Student: The target is a bacterial alpha-1,6-glucosidase domain-containing protein.

Its sequence is: NANIKPAPADIAYARDTFRDLLAIRSSSTLFRLRTAEDIKQRLRFFNTGPSQVPTVIAAHIDGKGYAGARFKSITYLINVDKVAQRITVDEEKGRNYQLHPVHTRMTAGDKRVASEAKYDKTTGTYVIPARSAVVFVEN

The starting minibinder is: SDKAWAALADFILDGYMDDEQKKEFKKGLKEMKKEYGLSDETVKAFIKAVESDDPFAFYQALLS

Predicted structure:
Amino acid sequence: NANIKPAPADIAYARDTFRDLLAIRSSSTLFRLRTAEDIKQRLRFFNTGPSQVPTVIAAHIDGKGYAGARFKSITYLINVDKVAQRITVDEEKGRNYQLHPVHTRMTAGDKRVASEAKYDKTTGTYVIPARSAVVFVEN
Amino acid sequence: SDKAWAALADFILDGYMDDEQKKEFKKGLKEMKKEYGLSDETVKAFIKAVESDDPFAFYQALLS
């Protein structure tokens, strides 16, 4: 399309989002589980049943006892849809989650995460903004 | 380069890169690899994701 010209804000958004997600990745060895056995024991995908939201990946990583984890656990969610998505995961009830600190710092590239992403511990319900990756952590 | 970041912005926002954007992203990926200390495995995963038009794969490569 000859008339498509990316806006400077879109370039900065992409660069800052890329930088933020790499910073989150670097913050914990849970994003770099070393063995197939660690993956089998610690990583669990949700939103996989017959009522799945097809544009969302959601996964939990158990960090208890894992060197360099820095968090007791992590749940990350990726929403590739152009609208915000909501998923409810019964086994995620009762977690003591906060957004990863990178999402809430002043230099965060995607301000929608801090203002729009939600986790409800009573229901195990997540809200994920459109076109975003969101990481919740338990300290 | 700005062209590589613009291609990535379109991929994130629209889920797609055309062939020219894929070329520009792959060219810029060498600079990104150096700047951010990305592994060869991560670079290959990024290339695979954009060649497959798969933004899930791209986000997962960033997080794993």
């Amino acid at each position: 399309n000859a008339n498509i010209k990316p806006a400077p804000a879109d370039i900065a958004y992409a660069r800052d989002t890329f930088r933020d997600l790499l910073a989150i990745r670097s913050s914990s060895t849970l994003f770099r589980l070393r063995t197939a056995e660690d993956i089998k024991q610690r990583l669990r995908f949700f939103n996989t049943g017959p009522s799945q939201v097809p544009t969302v990946i959601a996964a939990h990583i158990d960090g208890k006892g894992y060197a360099g984890a820095r968090f007791k656990s992590i749940t990350y969610l990726i929403n590739v849809d152009k609208v915000a998505q909501r998923i409810t995961v019964d086994e995620e009830k009762g977690r003591n989650y906060q957004l990863h600190p990178v999402h809430t710092r002043m230099t965060a590239g995607d301000k929608r995460v801090a203002s729009e992403a939600k986790y409800d511990k009573t229901t195990g319900t997540y809200v994920i903004p459109a076109r975003s990756a969101v990481v919740f952590v338990e300290n | 380069s700005d062209k590589a970041w613009a291609a990535l912005a379109d991929f994130i926002l629209d889920g797609y890169m055309d062939d020219e954007q894929k070329k520009e992203f792959k060219k810029g990926l060498k600079e990104m690899k150096k700047e951010y200390g990305l592994s060869d495995e991560t670079v290959k995963a990024f290339i695979k994701a954009v060649e497959s038009d798969d933004p899930f794969a791209f986000y997962q490569a960033l997080l794993s």

Tutor: Every structure and every effect on binding here is a computational prediction, not a measurement.

Student: Suppose P55A and L62E go into the binder. What happens to its binding?

Tutor: It probably weakens sharply, so the starting design stays as the parent. Binder Leu62, on helix 4, nestles against target Phe18, Leu21 and Leu22, while binder Pro55 meets target Val80. The variant cannot be placed reliably on the target. Burying a charge in that greasy patch is the likely problem, though the swaps aren't separated.

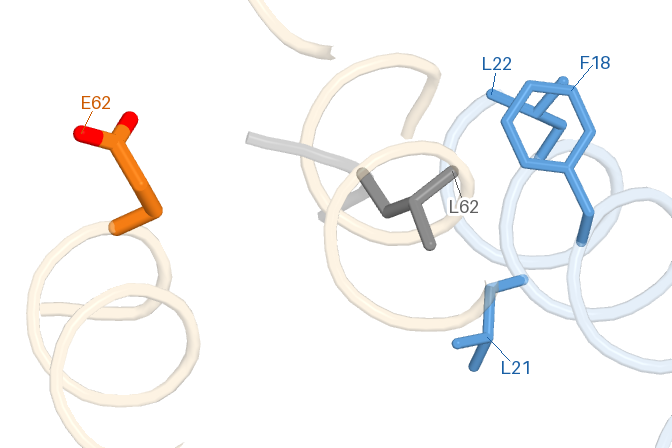
L62E laid onto the parent's pose, with the old side chain gray, the new one orange, and target Phe18, Leu21 and Leu22 blue. Only one of the repeated predictions is pictured each time, with dashes for its possible hydrogen bonds; a bond that most other predictions lack is treated as absent in the text.

Student: Is the I12G, P55T variant a weaker or stronger partner?

Tutor: Stronger, by prediction, and it becomes the parent. Binder Ile12, on helix 1, rests on target Ala14, whereas glycine only grazes target Arg131. Binder Thr55 keeps just a faint touch on target Val80. Contacts are mostly lost, so they don't explain the gain.

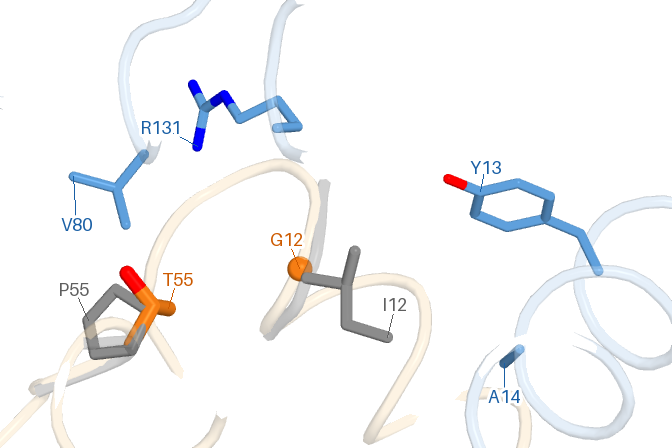
I12G and P55T, with target Tyr13, Ala14, Val80 and Arg131.

Student: I'm thinking about M32F with F58N. Worth it?

Tutor: Probably not; binding is predicted to fall steeply. Binder Phe58 leans on target Phe18, but asparagine finds no lasting partner. The binder sits differently, and its residue 32 moves from the fringe of target Phe18 to target Phe45. Losing aromatic cover over Phe18 may unseat it.

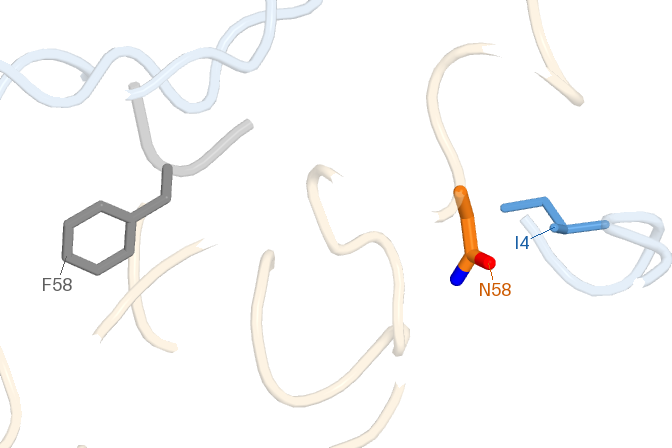
F58N, with the parent laid onto the new pose and target Ile4 drawn.

Student: Summarise what L62I with L63K does to binding.

Tutor: Much reduced binding is predicted. At binder position 62, isoleucine keeps target Leu21 but trades Phe18 and Leu22 for Arg25. At 63, lysine still reaches target Phe31 and Tyr76, hydrogen-bonding to the latter, but loses Leu21. The new polar contacts seem a poor exchange for hydrophobic ones.

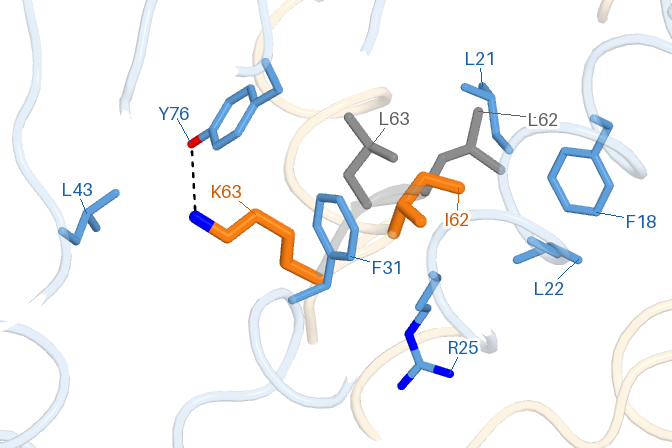
L62I and L63K among target Phe18, Leu21, Leu22, Arg25, Phe31 and Tyr76.

Student: Suppose G12L and L13K are introduced. What happens?

Tutor: Binding is expected to improve, and both swaps carry forward into a new parent. Binder Leu12 lies against target Tyr13 and Thr17, supplying a side chain where glycine has none. Binder Lys13 keeps the backbone hydrogen bond to target Arg131, and adds a salt bridge with target Asp10 and contact with Tyr13. Either swap could be responsible.

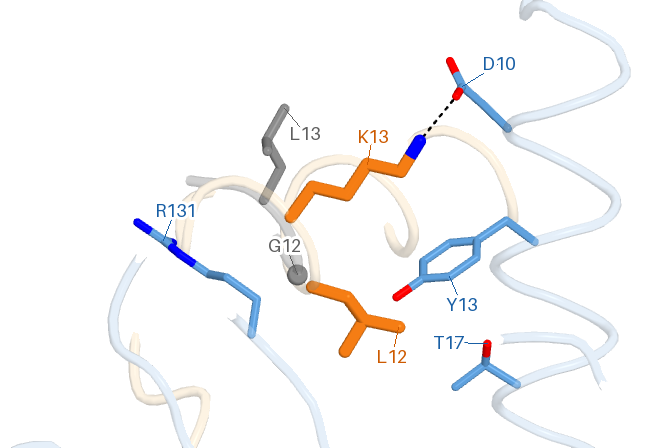
G12L and L13K, with target Asp10, Tyr13, Thr17 and Arg131.

Student: Is the K13V, S64M variant a weaker or stronger partner?

Tutor: Neither, the predictions suggest, so the parent stays. Binder Val13 gives up the salt bridge and backbone hydrogen bond, while Met64, at the binder's tail, picks up target Phe31. The effects may cancel, or both may be small.

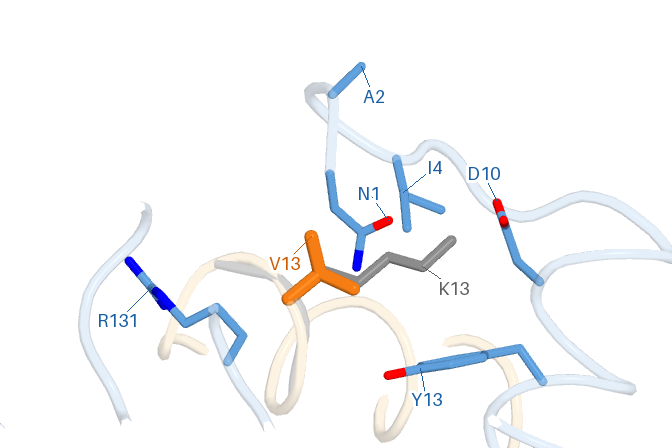
K13V, with target Asp10, Tyr13 and Arg131 among the residues drawn.

Student: Would L12V with S64I be worthwhile?

Tutor: Probably not; a large drop in binding is predicted. Binder Val12 loses target Thr17 and only brushes Tyr13, and neighboring helix 1 contacts loosen, although binder Ile64 gains target Phe31 and Tyr76. Valine is shorter than leucine and branches next to the backbone, which may suit this helical position poorly, but Ile64 could share the blame.

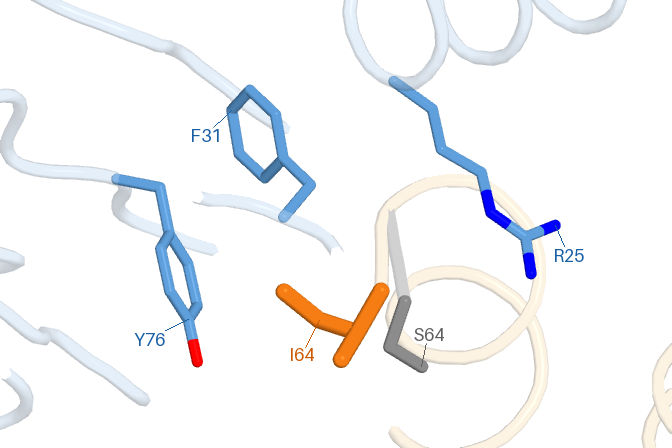
S64I, with target Arg25, Phe31 and Tyr76.

Student: Sum up the consequence of K3L with D14P.

Tutor: Reduced binding, as modelled. Binder position 3 has no consistent target contact either way, and position 14 keeps its backbone hydrogen bond to target Arg131. The contacts offer little explanation, though proline may strain this end of helix 1.

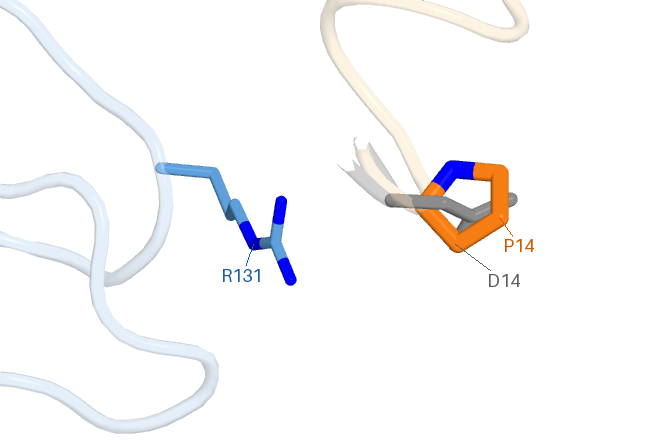
D14P beside target Arg131.

Student: What if the binder carries F46Y and L63Y?

Tutor: Its predicted binding weakens. Binder residue 46, on helix 3, touches target Phe18 either way. The parent's Leu63 fits among target Phe31, Tyr76 and Val135; tyrosine loses Val135. Hydrogen bonds from binder Thr42 to target Arg25 and from binder Tyr59 to the target's Arg131 backbone also disappear, suggesting that the larger side chains shift the fit.

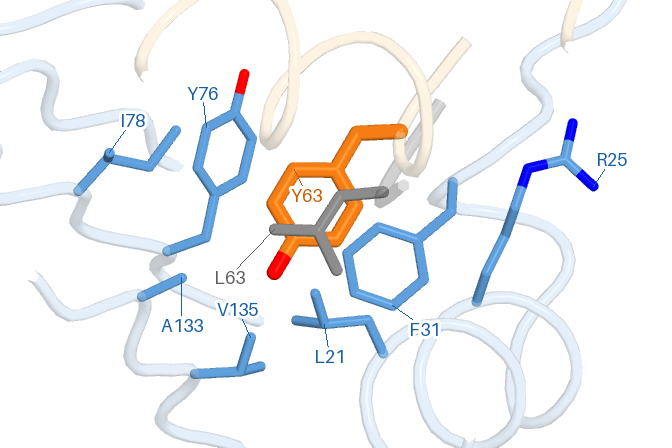
L63Y, with target Leu21, Arg25, Phe31, Tyr76 and Val135.

Student: Does D2L with K13N make a weaker or stronger partner?

Tutor: Apparently neither; predicted binding is similar, and the parent stays. Binder residue 2 meets target Ile11 in both forms. Binder Asn13 keeps the backbone bond to target Arg131 but loses Asp10 and Tyr13. This again suggests that the salt bridge is dispensable.

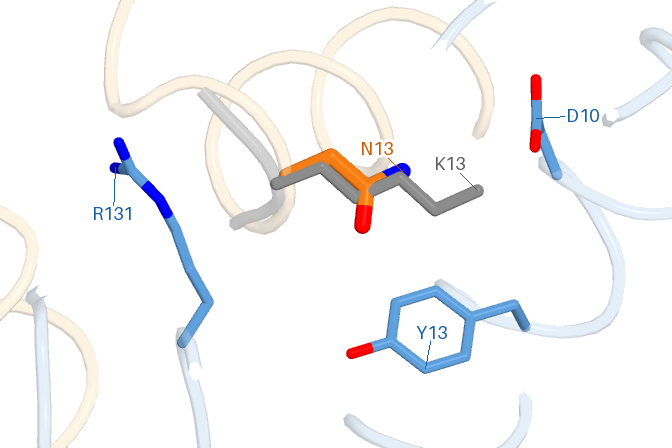
K13N, with target Asp10, Tyr13 and Arg131.

Student: How about A61I with L63K? Worth making?

Tutor: Probably not, as binding is predicted to fall. Binder Ile61 gains a backbone hydrogen bond to target Arg25, but binder Lys63 loses target Val135, and the binder's Thr42 and Gln60 lose their hydrogen bonds. A charged tip plausibly suits this largely hydrophobic pocket less well than leucine does.

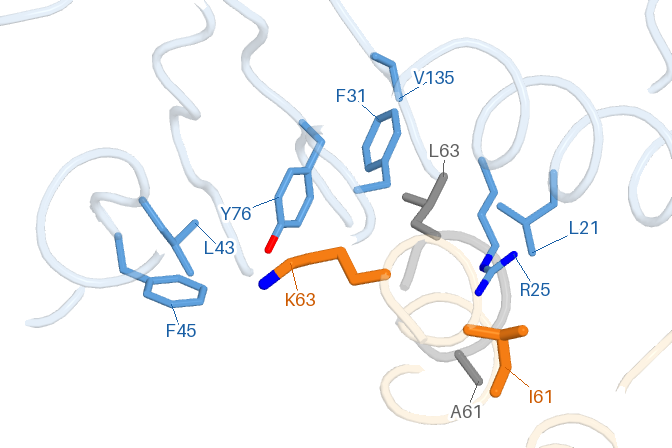
A61I and L63K, with target Arg25, Phe31, Tyr76 and Val135.

Student: Summarise the effect of A61F with L63F.

Tutor: Lower predicted binding. Binder Phe63 retains leucine's partners and adds target Leu21, Ile78 and Ala133, while binder Phe61 makes a backbone bond to target Arg25. Yet the hydrogen bonds from binder Thr42 and Tyr59 vanish, as in the variant with Tyr63. Extra bulk may displace the binder, so touching more residues needn't mean fitting better.

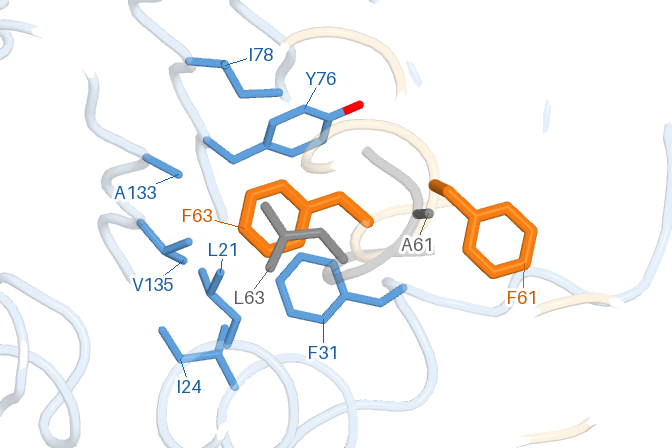
A61F and L63F, with target Leu21, Phe31, Tyr76, Ile78, Ala133 and Val135.

Student: Suppose the swaps are D14N and T42M. What happens to binding?

Tutor: Little change is expected, and neither is kept. Binder Asn14 only skims target Arg131, losing the backbone bond. Binder Met42 lies against target Arg25 where threonine hydrogen-bonds to it, so nonpolar contact may substitute for that bond.

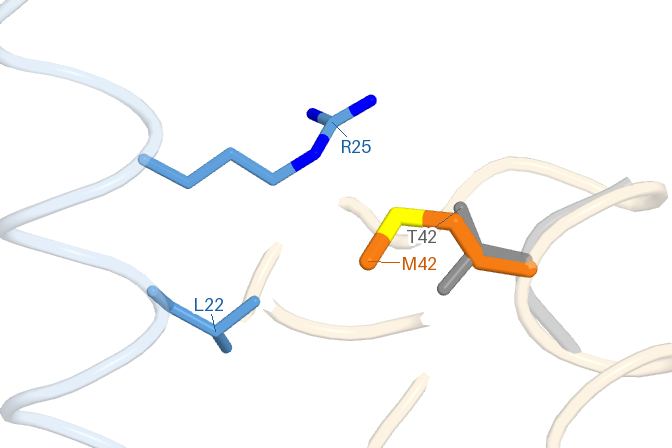
T42M, with target Leu22 and Arg25.

Student: Is the Y59G, S64N variant weaker or stronger?

Tutor: Weaker, according to the prediction. Binder Tyr59 spans target Leu21, Ile78, Ser132 and Ala133 and hydrogen-bonds to the Arg131 backbone. Glycine leaves only a trace of contact with Ile78, probably opening a cavity and loosening helix 4. Binder residue 64 also loses its backbone bond to target Arg25, so both swaps may contribute.

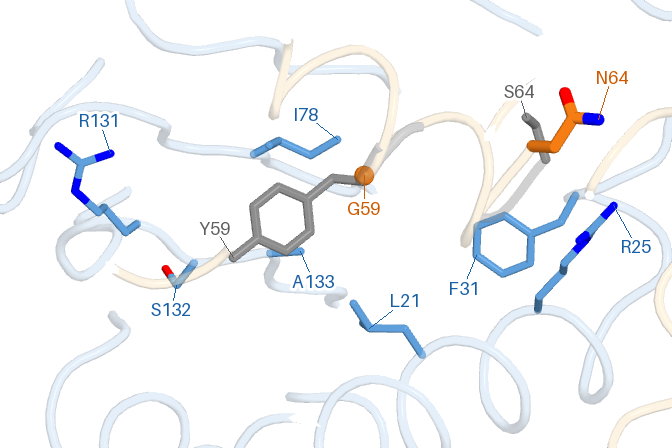
Y59G and S64N, with target Leu21, Arg25, Ile78, Arg131, Ser132 and Ala133.

Student: Is D14T with L63A worth a try?

Tutor: Probably not; computed binding declines. Binder Thr14 preserves the backbone bond to target Arg131, but binder Ala63 loses target Tyr76 and Val135 and scarcely reaches Phe31. Hydrogen bonds from binder Thr42, Tyr59 and Gln60 go too. Alanine looks too small to fill the pocket.

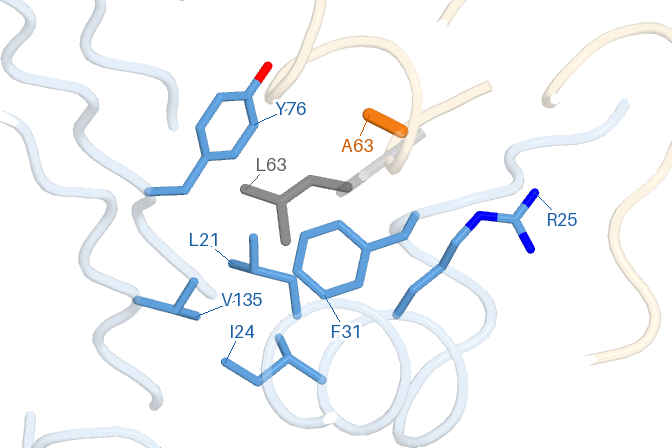
L63A, with target Leu21, Ile24, Arg25, Phe31, Tyr76 and Val135.

Student: In brief, what do A9K and K13R do to binding?

Tutor: They leave it essentially unaltered in the prediction, so the parent stands. Binder Ala9 already touches target Asp10; lysine adds a salt bridge to it and reaches target Tyr13. Binder residue 13 loses its own bridge and, as arginine, approaches the similarly charged target Arg112. Gains and losses may balance.

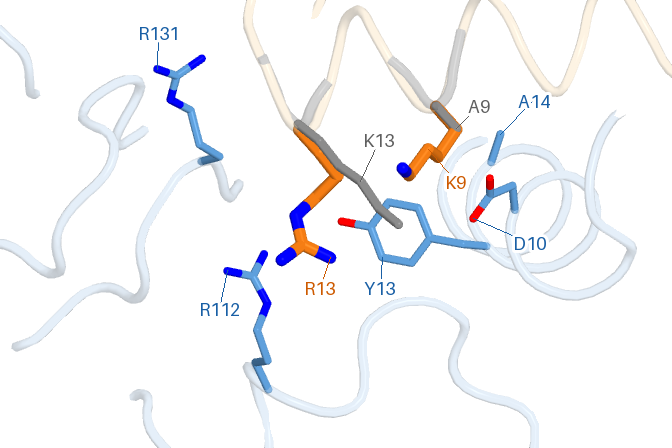
A9K and K13R, with target Asp10, Tyr13, Ala14, Arg112 and Arg131.

Student: What would happen with D14S and Q60F?

Tutor: Probably little change in modelled binding, and the parent is retained. Binder Ser14 keeps the backbone bond to target Arg131. Binder Phe60 gives up glutamine's hydrogen bond to target Tyr76 for glancing contacts with Phe45, Tyr76 and Ile78, so that bond seems inessential.

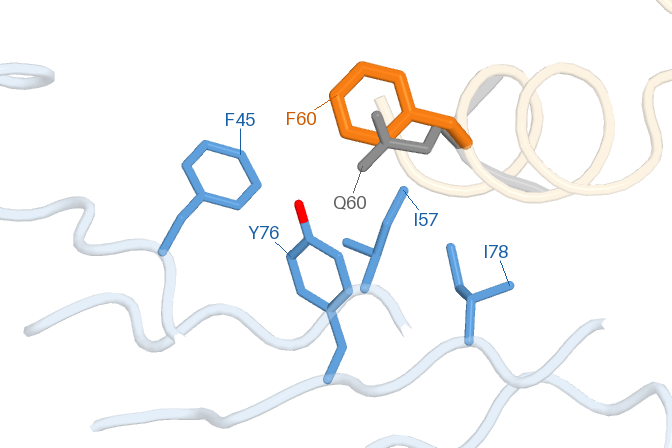
Q60F, with target Phe45, Ile57, Tyr76 and Ile78.

Student: Is the L8Y, L63K variant a weaker or stronger partner?

Tutor: Far weaker, it appears from the prediction. Binder Tyr8 keeps leucine's contacts with target Ala14 and Phe18. Binder Lys63 hydrogen-bonds to target Tyr76 but loses Val135, and binder Lys13 lets go of target Asp10 and Tyr13. Every variant with L63K fares worse, which implicates that swap, though it never appears alone.

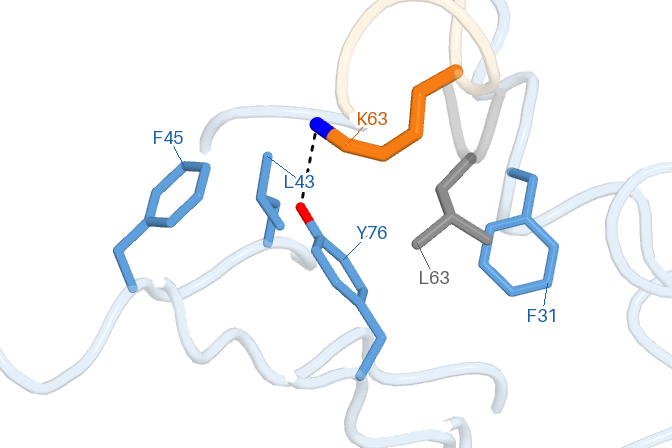
L63K, with the parent laid onto the new pose and target Phe31, Leu43, Phe45 and Tyr76 drawn.

Student: Which design comes out best overall?

Tutor: The parent carrying I12L, L13K and P55T relative to the start. It is predicted to bind far better than the starting design, with a confidently modelled interface.

Its sequence is: SDKAWAALADFLKDGYMDDEQKKEFKKGLKEMKKEYGLSDETVKAFIKAVESDDTFAFYQALLS

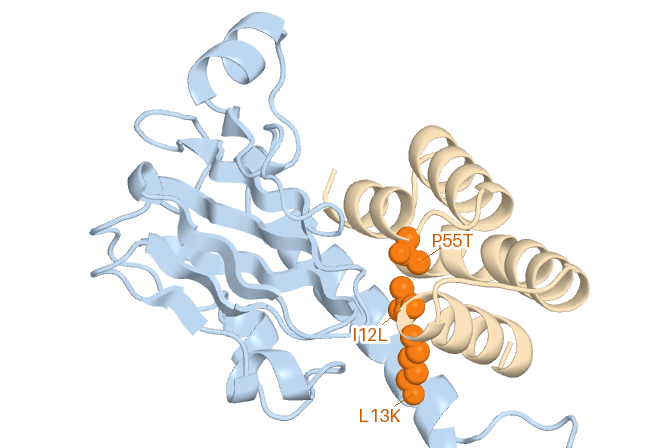
The whole final complex, with the target pale blue, the binder pale orange, and the I12L, L13K and P55T side chains as orange spheres.

Student: So what does this target want from a binder?

Tutor: The predictions favor well-fitted hydrophobic side chains, especially on helix 4, although paired swaps make each position's role an inference. Binder Leu62 covers target Phe18, Leu21 and Leu22, and binder Phe58 also meets Phe18. Binder Tyr59 supplies both a ring and a hydrogen bond. At binder position 63, leucine suits the target's Phe31, Tyr76 and Val135 pocket; variants with smaller, aromatic or charged replacements all do worse.

On helix 1, the predictions favor binder Leu12 against target Tyr13 and Thr17. Binder Trp5, Tyr36 and Phe56 also make broad contacts, but no variant tests them. Binder positions 13, 42 and 60 seem more forgiving, as does 14 with serine or asparagine.

The predictions argue against charge at binder positions 62 and 63, removing the rings at 58 or 59, and possibly valine at 12 or proline at 14.